The target was a DUF1232 domain-containing protein from the Bacteroidota/Chlorobiota group, possibly represented here by a single domain. Its binding site combined an acid-rich helical stretch with a largely hydrophobic helix and loop. The binder was a nanobody, numbered sequentially along its chain rather than by an antibody scheme. All structures and effects on binding were computed, and none was measured.

Target sequence: MGNYGRSEKDRQLTVDELTQGIAPEDEDEILDLVDRKLAERRRKHPIRTLLSDVGLLTRMVRDRTFSLAWSSRAVILGALLYFVLPTDATPDFLPVIGYLDDTVVLGIVIRRLSAEIDNYRLHLARR

Starting binder sequence: DVQLQASGGGSVQAGGSLRLSCVASQNIVSLSILGWYRQVPGSQRERVALINGDISLYAGSVEGRFTISRDNAKNSIYLQMNNLKPEDSAVYYCRARGLSSYWGQGTQVTVSS

This is the structural model for those sequences.
């Protein structure tokens, strides 16, 4: 019984935790909440990279001319949900990532989806 | 484990008002995105209103007539419905969402012309 599958399974379980509660019906709701939170925080430039990453992920999901698998869409929506959840949410629901800054969670997702993001940039360049 | 109890539905004439309440069995209201949804038989459940912190969102068909609110101390979510129309008739469900999602059992609203 090898240990290699355990390490990869642990990383996949973290992604699965972000996506478990995401259904296609939640997409518009999450994106609407993101829009409102971005509008609220637009005057605070110290987190400009965070807002840029949120904007990128939002555009990828909203662009119906860009093909994005549900598994990738769910990861993006899970990260965006995490971004909009109340900041005082208890760590009990997120023992591993519940204490993480939004920048860290988005960074993990951006790295995980680097191929999809590169494809989206090419998609935009062809318009 | 977490239960939401919705109440306050009933029958009302068009133009009337109702206030829906939803009480959570545990202290989750301050930690959740909160919402009201409605469903008529044979249709998909539709979003009516959401509240997350100081941000509120409304369906276009109810904006200006409905107000979502919460009371963290009472673990309660409210929907004030004014100027009701027959097309507002539905079963109304409350929802509390973090990474997990909890739904109330629903309360019937019937608006007669």
């Amino acid at each position: 019984m090898g240990n290699y599958g355990r390490s990869e399974k642990d990383r996949q379980l973290t992604v699965d935790e972000l996506t478990q509660g995401i259904a296609p019906e939640d997409e518009d709701e999450i994106l609407d909440l993101v829009d409102r939170k971005l509008a609220e925080r637009r005057r605070k430039h110290p987190i400009r990279t965070l807002l840029s990453d949120v904007g990128l992920l939002t555009r990828m999901v909203r662009d119906r001319t860009f093909s994005l698998a549900w598994s990738s869409r769910a990861v993006i929506l899970g990260a965006l949900l995490y971004f909009v959840l109340p900041t005082d949410a208890t760590p009990d629901f997120l023992p591993v990532i519940g204490y993480l800054d939004d920048t860290v969670v988005l960074g993990i997702v951006i790295r995980r989806l680097s191929a999809e993001i590169d494809n989206y940039r090419l998609h935009l360049a062809r318009r | 484990d977490v239960q939401l109890q919705a109440s306050g539905g009933g029958s009302v004439q068009a133009g009337g008002s109702l206030r829906l309440s939803c009480v959570a069995s545990q202290n989750i209201v301050s930690l959740s995105i909160l919402g009201w949804y409605r469903q008529v038989p044979g249709s998909q459940r539709e979003r009516v209103a959401l509240i997350n912190g100081d941000i509120s969102l409304y369906a276009g068909s109810v904006e200006g007539r409905f107000t979502i609110s919460r009371d963290n101390a009472k673990n309660s979510i409210y929907l004030q419905m004014n100027n009701l129309k027959p097309e507002d008739s539905a079963v109304y469900y409350c929802r509390a969402r973090g990474l997990s999602s909890y739904w109330g059992q629903g309360t019937q609203v019937t608006v007669s012309s």

In the starting design, which served as the first lead, binder R47, R95 and R97 formed salt bridges with the acidic patch of target D26, E29 and D32, and binder Y37 hydrogen-bonded to target E29. CDR2 lay along target L33, R36 and K37, while binder I33 and L99 rested against target L85. Each variant was built on the current lead, which was retained unless bettered.

The predicted interaction suffered in the variant with S to K at position 30 (CDR1) and N to R at position 52 (CDR2). Binder S30 had grazed target P86, and N52 had hydrogen-bonded to the backbone of target V84. The variant could not be placed reliably, but long, charged side chains may have fitted poorly beside these nonpolar residues.

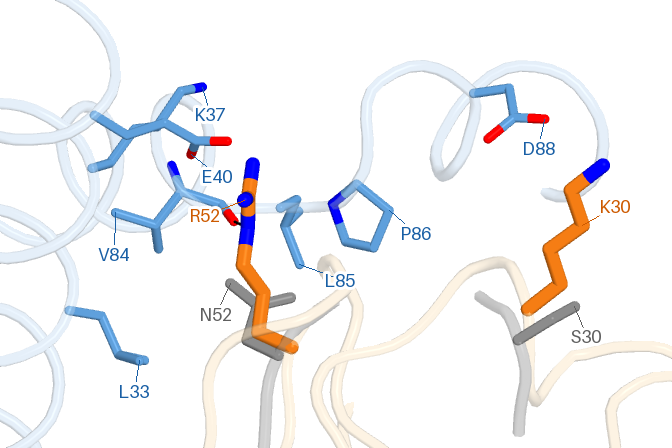
S to K at position 30 and N to R at position 52 near target V84, L85 and P86, with old side chains gray, new ones orange and target residues blue. In every panel, a dashed line is a polar contact in that particular model; the text counts only contacts that most of the models share.

The variant with S to D at position 56 (CDR2) and L to N at position 99 (CDR3) was expected to bind less tightly than the current lead. Binder S56 had hydrogen-bonded through its backbone to target R36, and L99 had lain against target L85. No dependable binding mode emerged. Loss of the hydrophobic leucine was a plausible cause, although the substitutions were not separated.

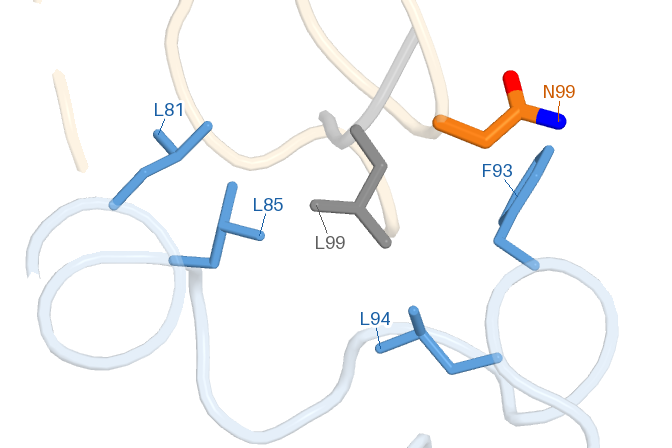
L to N at position 99, overlaid on the earlier pose, with target L81, L85, F93 and L94.

With L to F at position 57 (CDR2) and R to L at position 97 (CDR3), the binder underperformed the current lead in the prediction, and its placement was uncertain. Binder L57 had contacted target D32, L33 and R36. Binder R97 had touched target L81, paired with D26 and hydrogen-bonded to the G21 backbone. Leucine could supply neither polar interaction, making that substitution the likelier liability.

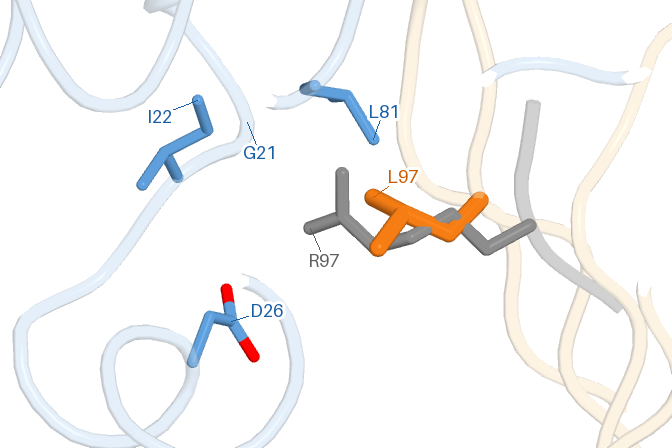
R to L at position 97 with target G21, I22, D26 and L81.

L to I at position 99 was expected to leave affinity intact. The isoleucine kept the contact with target L85 and also reached Q20 and L94. This surface apparently accepted either branched hydrophobic side chain, though the added contacts brought no advantage.

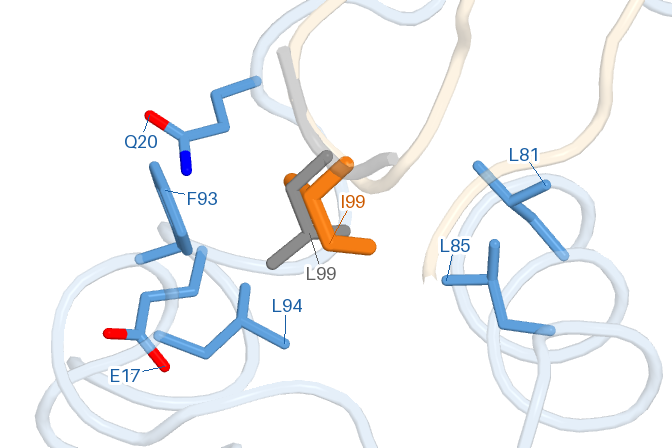
L to I at position 99 with target Q20, L85 and L94.

The mutant with L to Q at position 99 looked like a step backward in the model, and it had no well-defined pose. As a lone substitution, it showed that the side chain facing target L85 mattered, presumably because a polar amide was a poor partner for a leucine-rich surface.

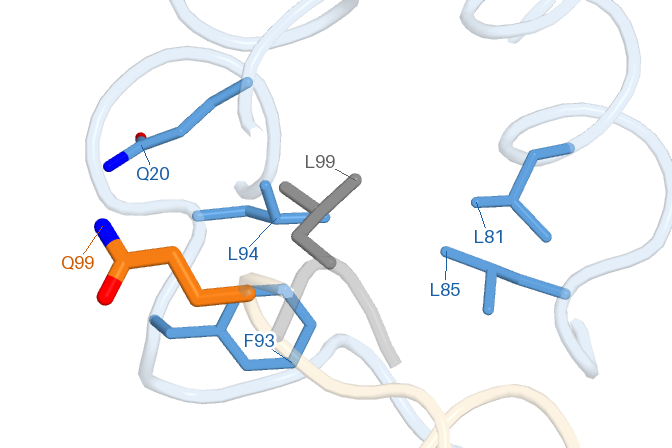
L to Q at position 99 with target L81, L85, F93 and L94.

Introduced into the current lead, L to Y at position 57 produced no net change in predicted binding. Tyrosine kept target L33 and R36 but lost D32, and binder I55 and S56 lost their contacts with target R36. Tolerance of an aromatic ring here further implicated the removal of binder R97 in the earlier double substitution.

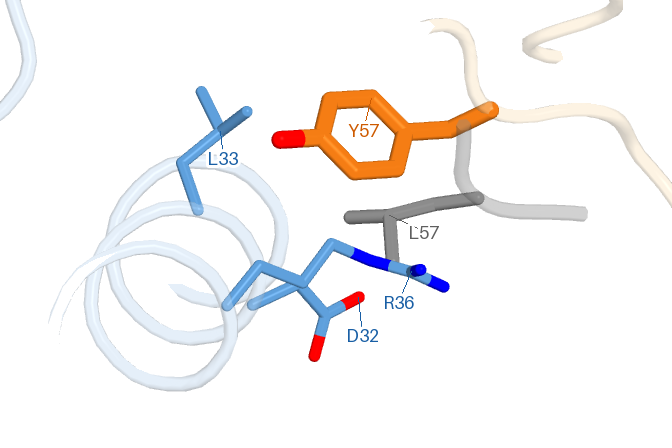
L to Y at position 57 with target D32, L33 and R36.

For the variant with L to F at position 31 and I to L at position 33 (both CDR1), plus L to R at position 99, the computed interaction weakened. The original residues had covered target A89, L33 and L85, and their replacements could not be positioned with confidence. A charge at position 99 may have been unwelcome for the same reason as the amide.

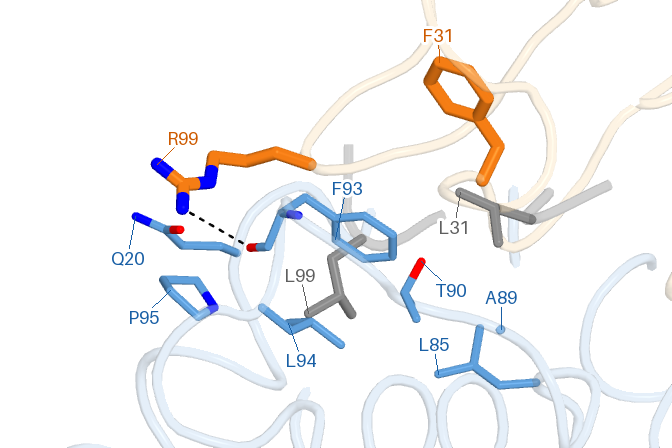
L to F at position 31 and L to R at position 99 with target L85, A89, F93 and L94.

The variant with S to I at position 56 and G to N at position 98 (CDR3) was expected to bind more tightly, and it became the current lead. Where glycine had only brushed target L81 and L85, N98 sat against L85 and L94, and binder L99 gained target Y82. Binder I56 lost the backbone hydrogen bond and only skimmed target R36. Closer CDR3 packing may have helped, but neither substitution was tested alone.

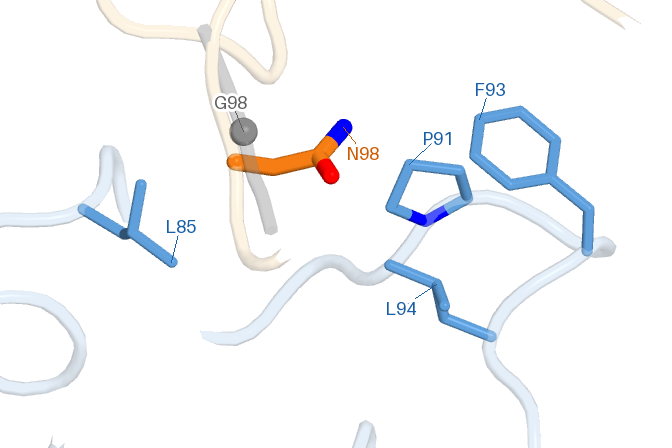
G to N at position 98 with target L85, P91, F93 and L94.

With S to G at position 30, the binder matched the current lead in predicted binding. Serine had marginal contact with target P86, as glycine did with P86 and D88, so the hydroxyl at this peripheral position seemed dispensable.

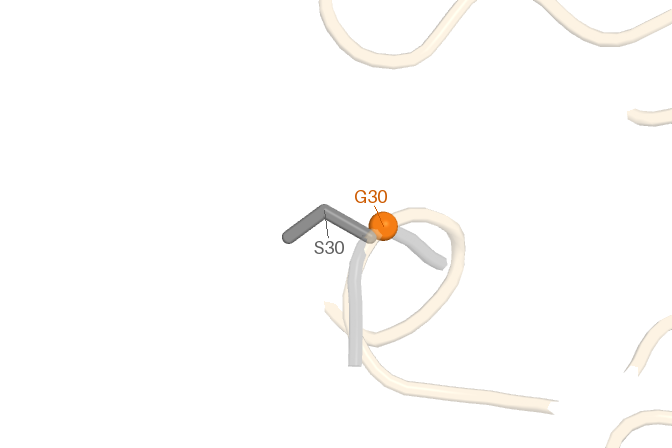
S to G at position 30, with no target residue close enough to be drawn.

Together, I to V at position 56, L to M at position 99 and Y to G at position 102 (CDR3) were expected to lower affinity sharply, leaving no credible pose. Binder I56 and Y102 had only grazed target R36 and F93, respectively, whereas L99 had engaged target Y82, L85 and I97. Flexible methionine may have fitted less well, or glycine may have loosened CDR3.

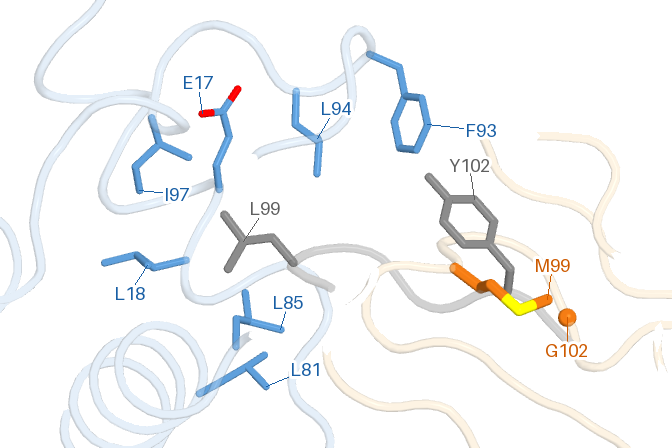
L to M at position 99 and Y to G at position 102, overlaid on the earlier pose, with target L85, F93, L94 and I97.

The mutant with S to G at position 30, L to Y at position 31 and N to G at position 98 looked computationally like a wash. Binder G30 made no lasting contact, Y31 met target D88 and T90 instead of A89, and G98 gave up the packing against target L85 and L94. Either the tyrosine compensated, or N98 had contributed less than its contacts suggested.

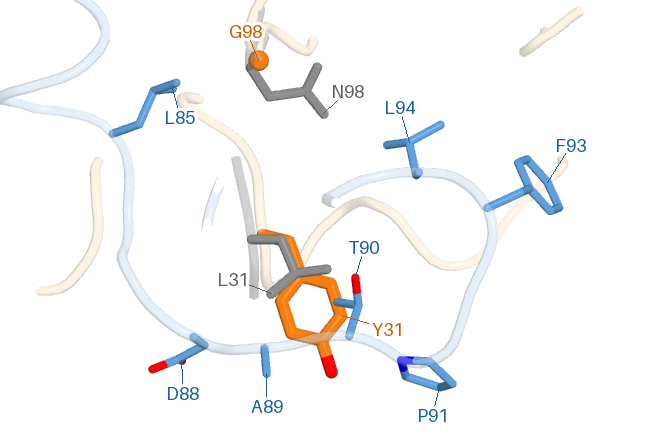
L to Y at position 31 and N to G at position 98 with target L85, D88, T90 and L94.

Introducing L to V at position 34 (CDR1) and L to I at position 99 produced no net change in modelled binding. Neither residue at position 34 engaged the target consistently. Binder I99 kept target Y82 and L85 and exchanged I97 for E17 and L94, while binder N98 gained target F93. Isoleucine again appeared interchangeable with leucine.

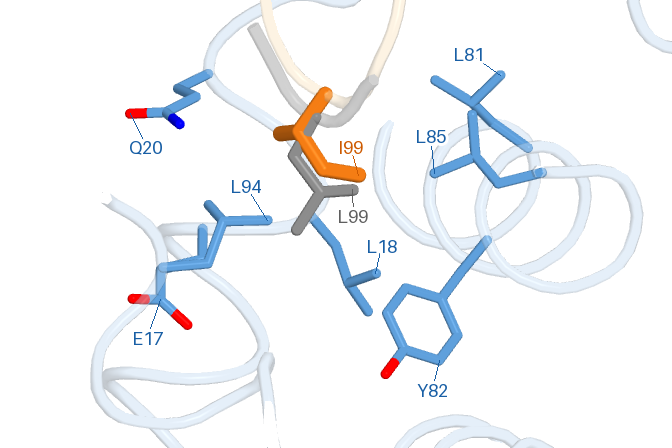
L to I at position 99 with target E17, Y82, L85 and L94.

The predicted interaction between the target and the variant with S to R at position 100 (CDR3) benefited, and this variant became the current lead. Serine had scarcely reached target Q20, whereas arginine hydrogen-bonded to the backbone of target F93, and binder N98 also gained contact with F93. The longer side chain probably helped fasten CDR3 to the target loop.

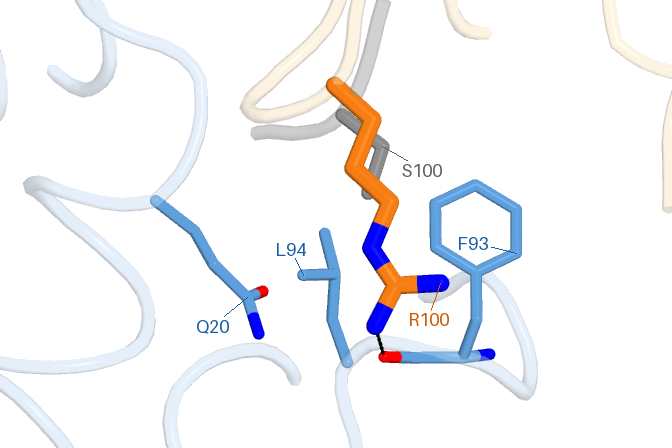
S to R at position 100 with target Q20, F93 and L94.

The variant with L to W at position 31, L to R at position 57 and R to Y at position 95 (CDR3) was expected to bind far less tightly, and its orientation was unresolved. Binder L31 had contacted target A89 and P91, L57 had lain against target R36, and R95 had bridged target D26 and E29. Losing those salt bridges, or setting a positive charge beside target R36, could each have been costly.

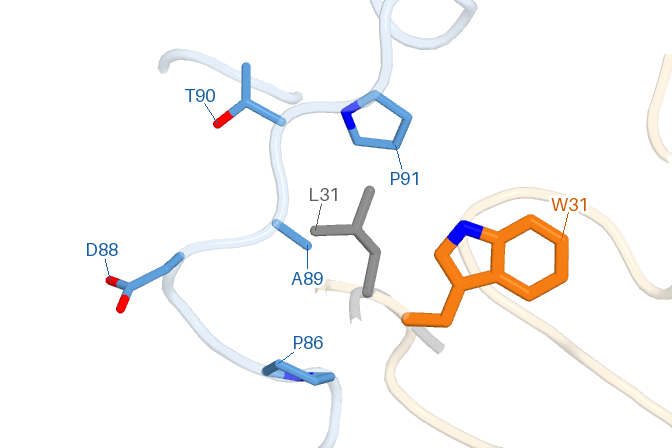
L to W at position 31, overlaid on the earlier pose, with target D88, A89, T90 and P91.

With I to W at position 33, L to E at position 57 and N to F at position 98, the binder fell far short of the current lead in the prediction. Binder I33 had fitted against target L33 and L85, and N98 against target L85 and F93, so large rings may have crowded the interface. Glutamate might have paired with target R36, but it also risked repulsion from D32. No trustworthy pose was available to distinguish these effects.

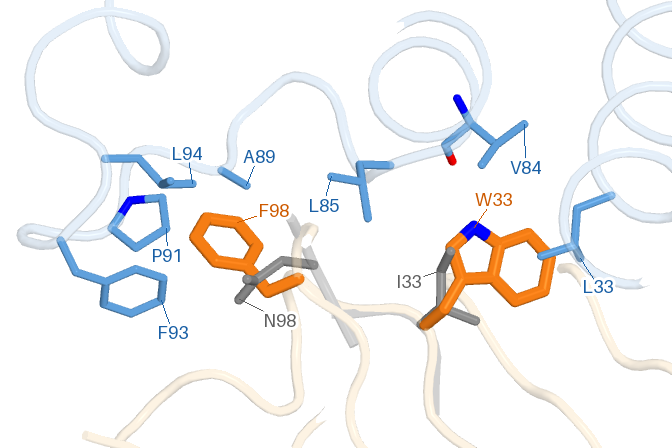
I to W at position 33 and N to F at position 98, overlaid on the earlier pose, with target L33, L85 and F93.

Together, S to Y at position 32 (CDR1), L to Q at position 50 (CDR2) and N to L at position 52 were expected to raise affinity greatly, and all were carried into the current lead. Binder L52 traded a hydrogen bond to the target V84 backbone for nonpolar contact with V84 and P86. Binder Y32 lost the serine's faint contact with target P86, and Q50 touched target E29 and L33 more lightly than leucine had.

Elsewhere, binder I56 gained a backbone hydrogen bond to target R36, and L57 regained target D32 and L33. Binder R47 lost a salt bridge to target E29, and R97 lost contact with target L81. A better seating of CDR2 was a reasonable inference, but no single substitution could be credited.

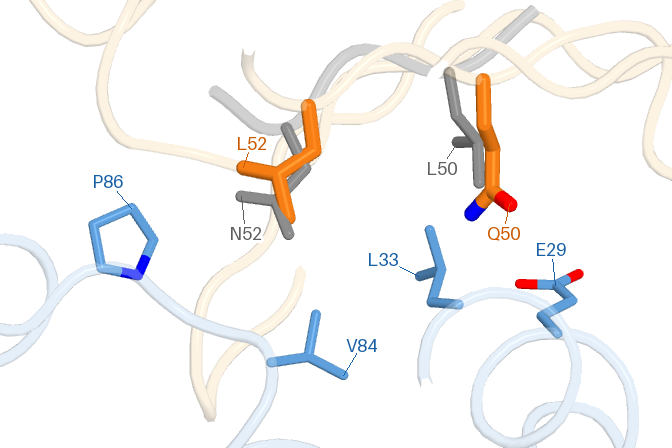
L to Q at position 50 and N to L at position 52 with target E29, L33, V84 and P86.

The mutant with I to F at position 56, L to V at position 57 and R to I at position 95 looked like a large step backward in the model, with no settled binding mode. Binder I56 and L57 had held the target helix from D32 to R36, which the shorter valine may have covered less well. Isoleucine could not replace the salt bridges from binder R95 to target D26 and E29.

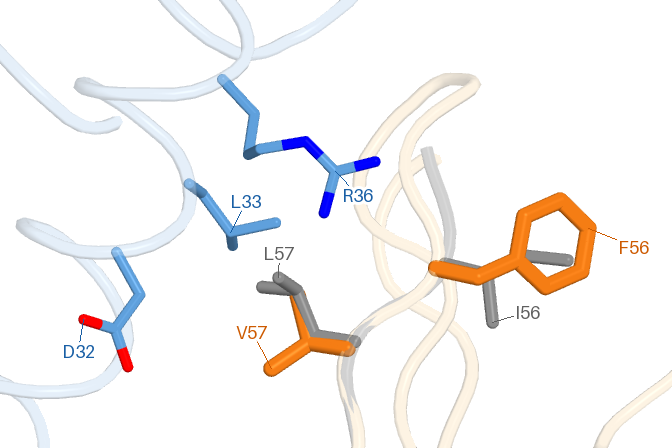
I to F at position 56 and L to V at position 57 with target D32, L33 and R36.

The best design overall carried Y32, Q50, L52, I56, N98 and R100. It was predicted to bind far better than the starting design, with moderate confidence in the interface. In its model, binder L99 nestled among target L18, L81, F93, L94 and I97, while R100 hydrogen-bonded to target Q20 and lay against F93.

Final binder sequence: DVQLQASGGGSVQAGGSLRLSCVASQNIVSLYILGWYRQVPGSQRERVAQILGDIILYAGSVEGRFTISRDNAKNSIYLQMNNLKPEDSAVYYCRARNLRSYWGQGTQVTVSS

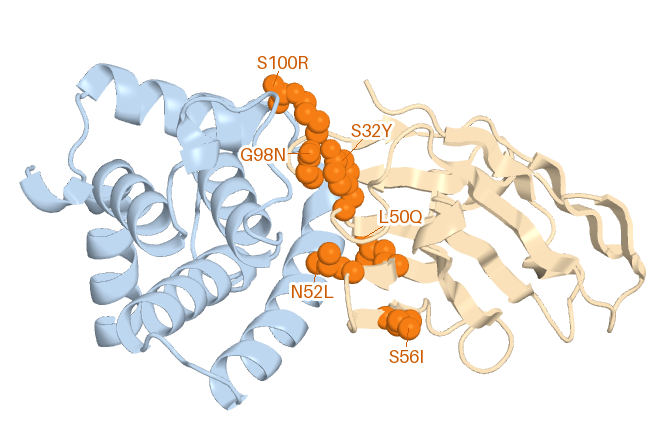
The whole final complex, with the target pale blue, the binder pale orange and side chains that differ from the start shown as orange spheres.

The predictions favored a binder that met the target's acidic patch with positive charge and its nonpolar surface with medium-sized aliphatic side chains. Binder R47, R95 and R97, supported by Y37, engaged target D26, E29 and D32. Leucine or isoleucine suited position 99, and arginine improved on serine at position 100. The best design also placed I33 against target L33 and L85, L52 against target V84 and P86, and I55, I56 and L57 along the helix bearing target R36. Tyrosine was tolerated at position 57, and glycine at position 30.

The predictions disfavored a polar side chain at position 99. Removing R95 or R97, charging position 52 or 57, and placing large rings at positions 33 and 98 also accompanied predicted losses, although each was tested only alongside other substitutions.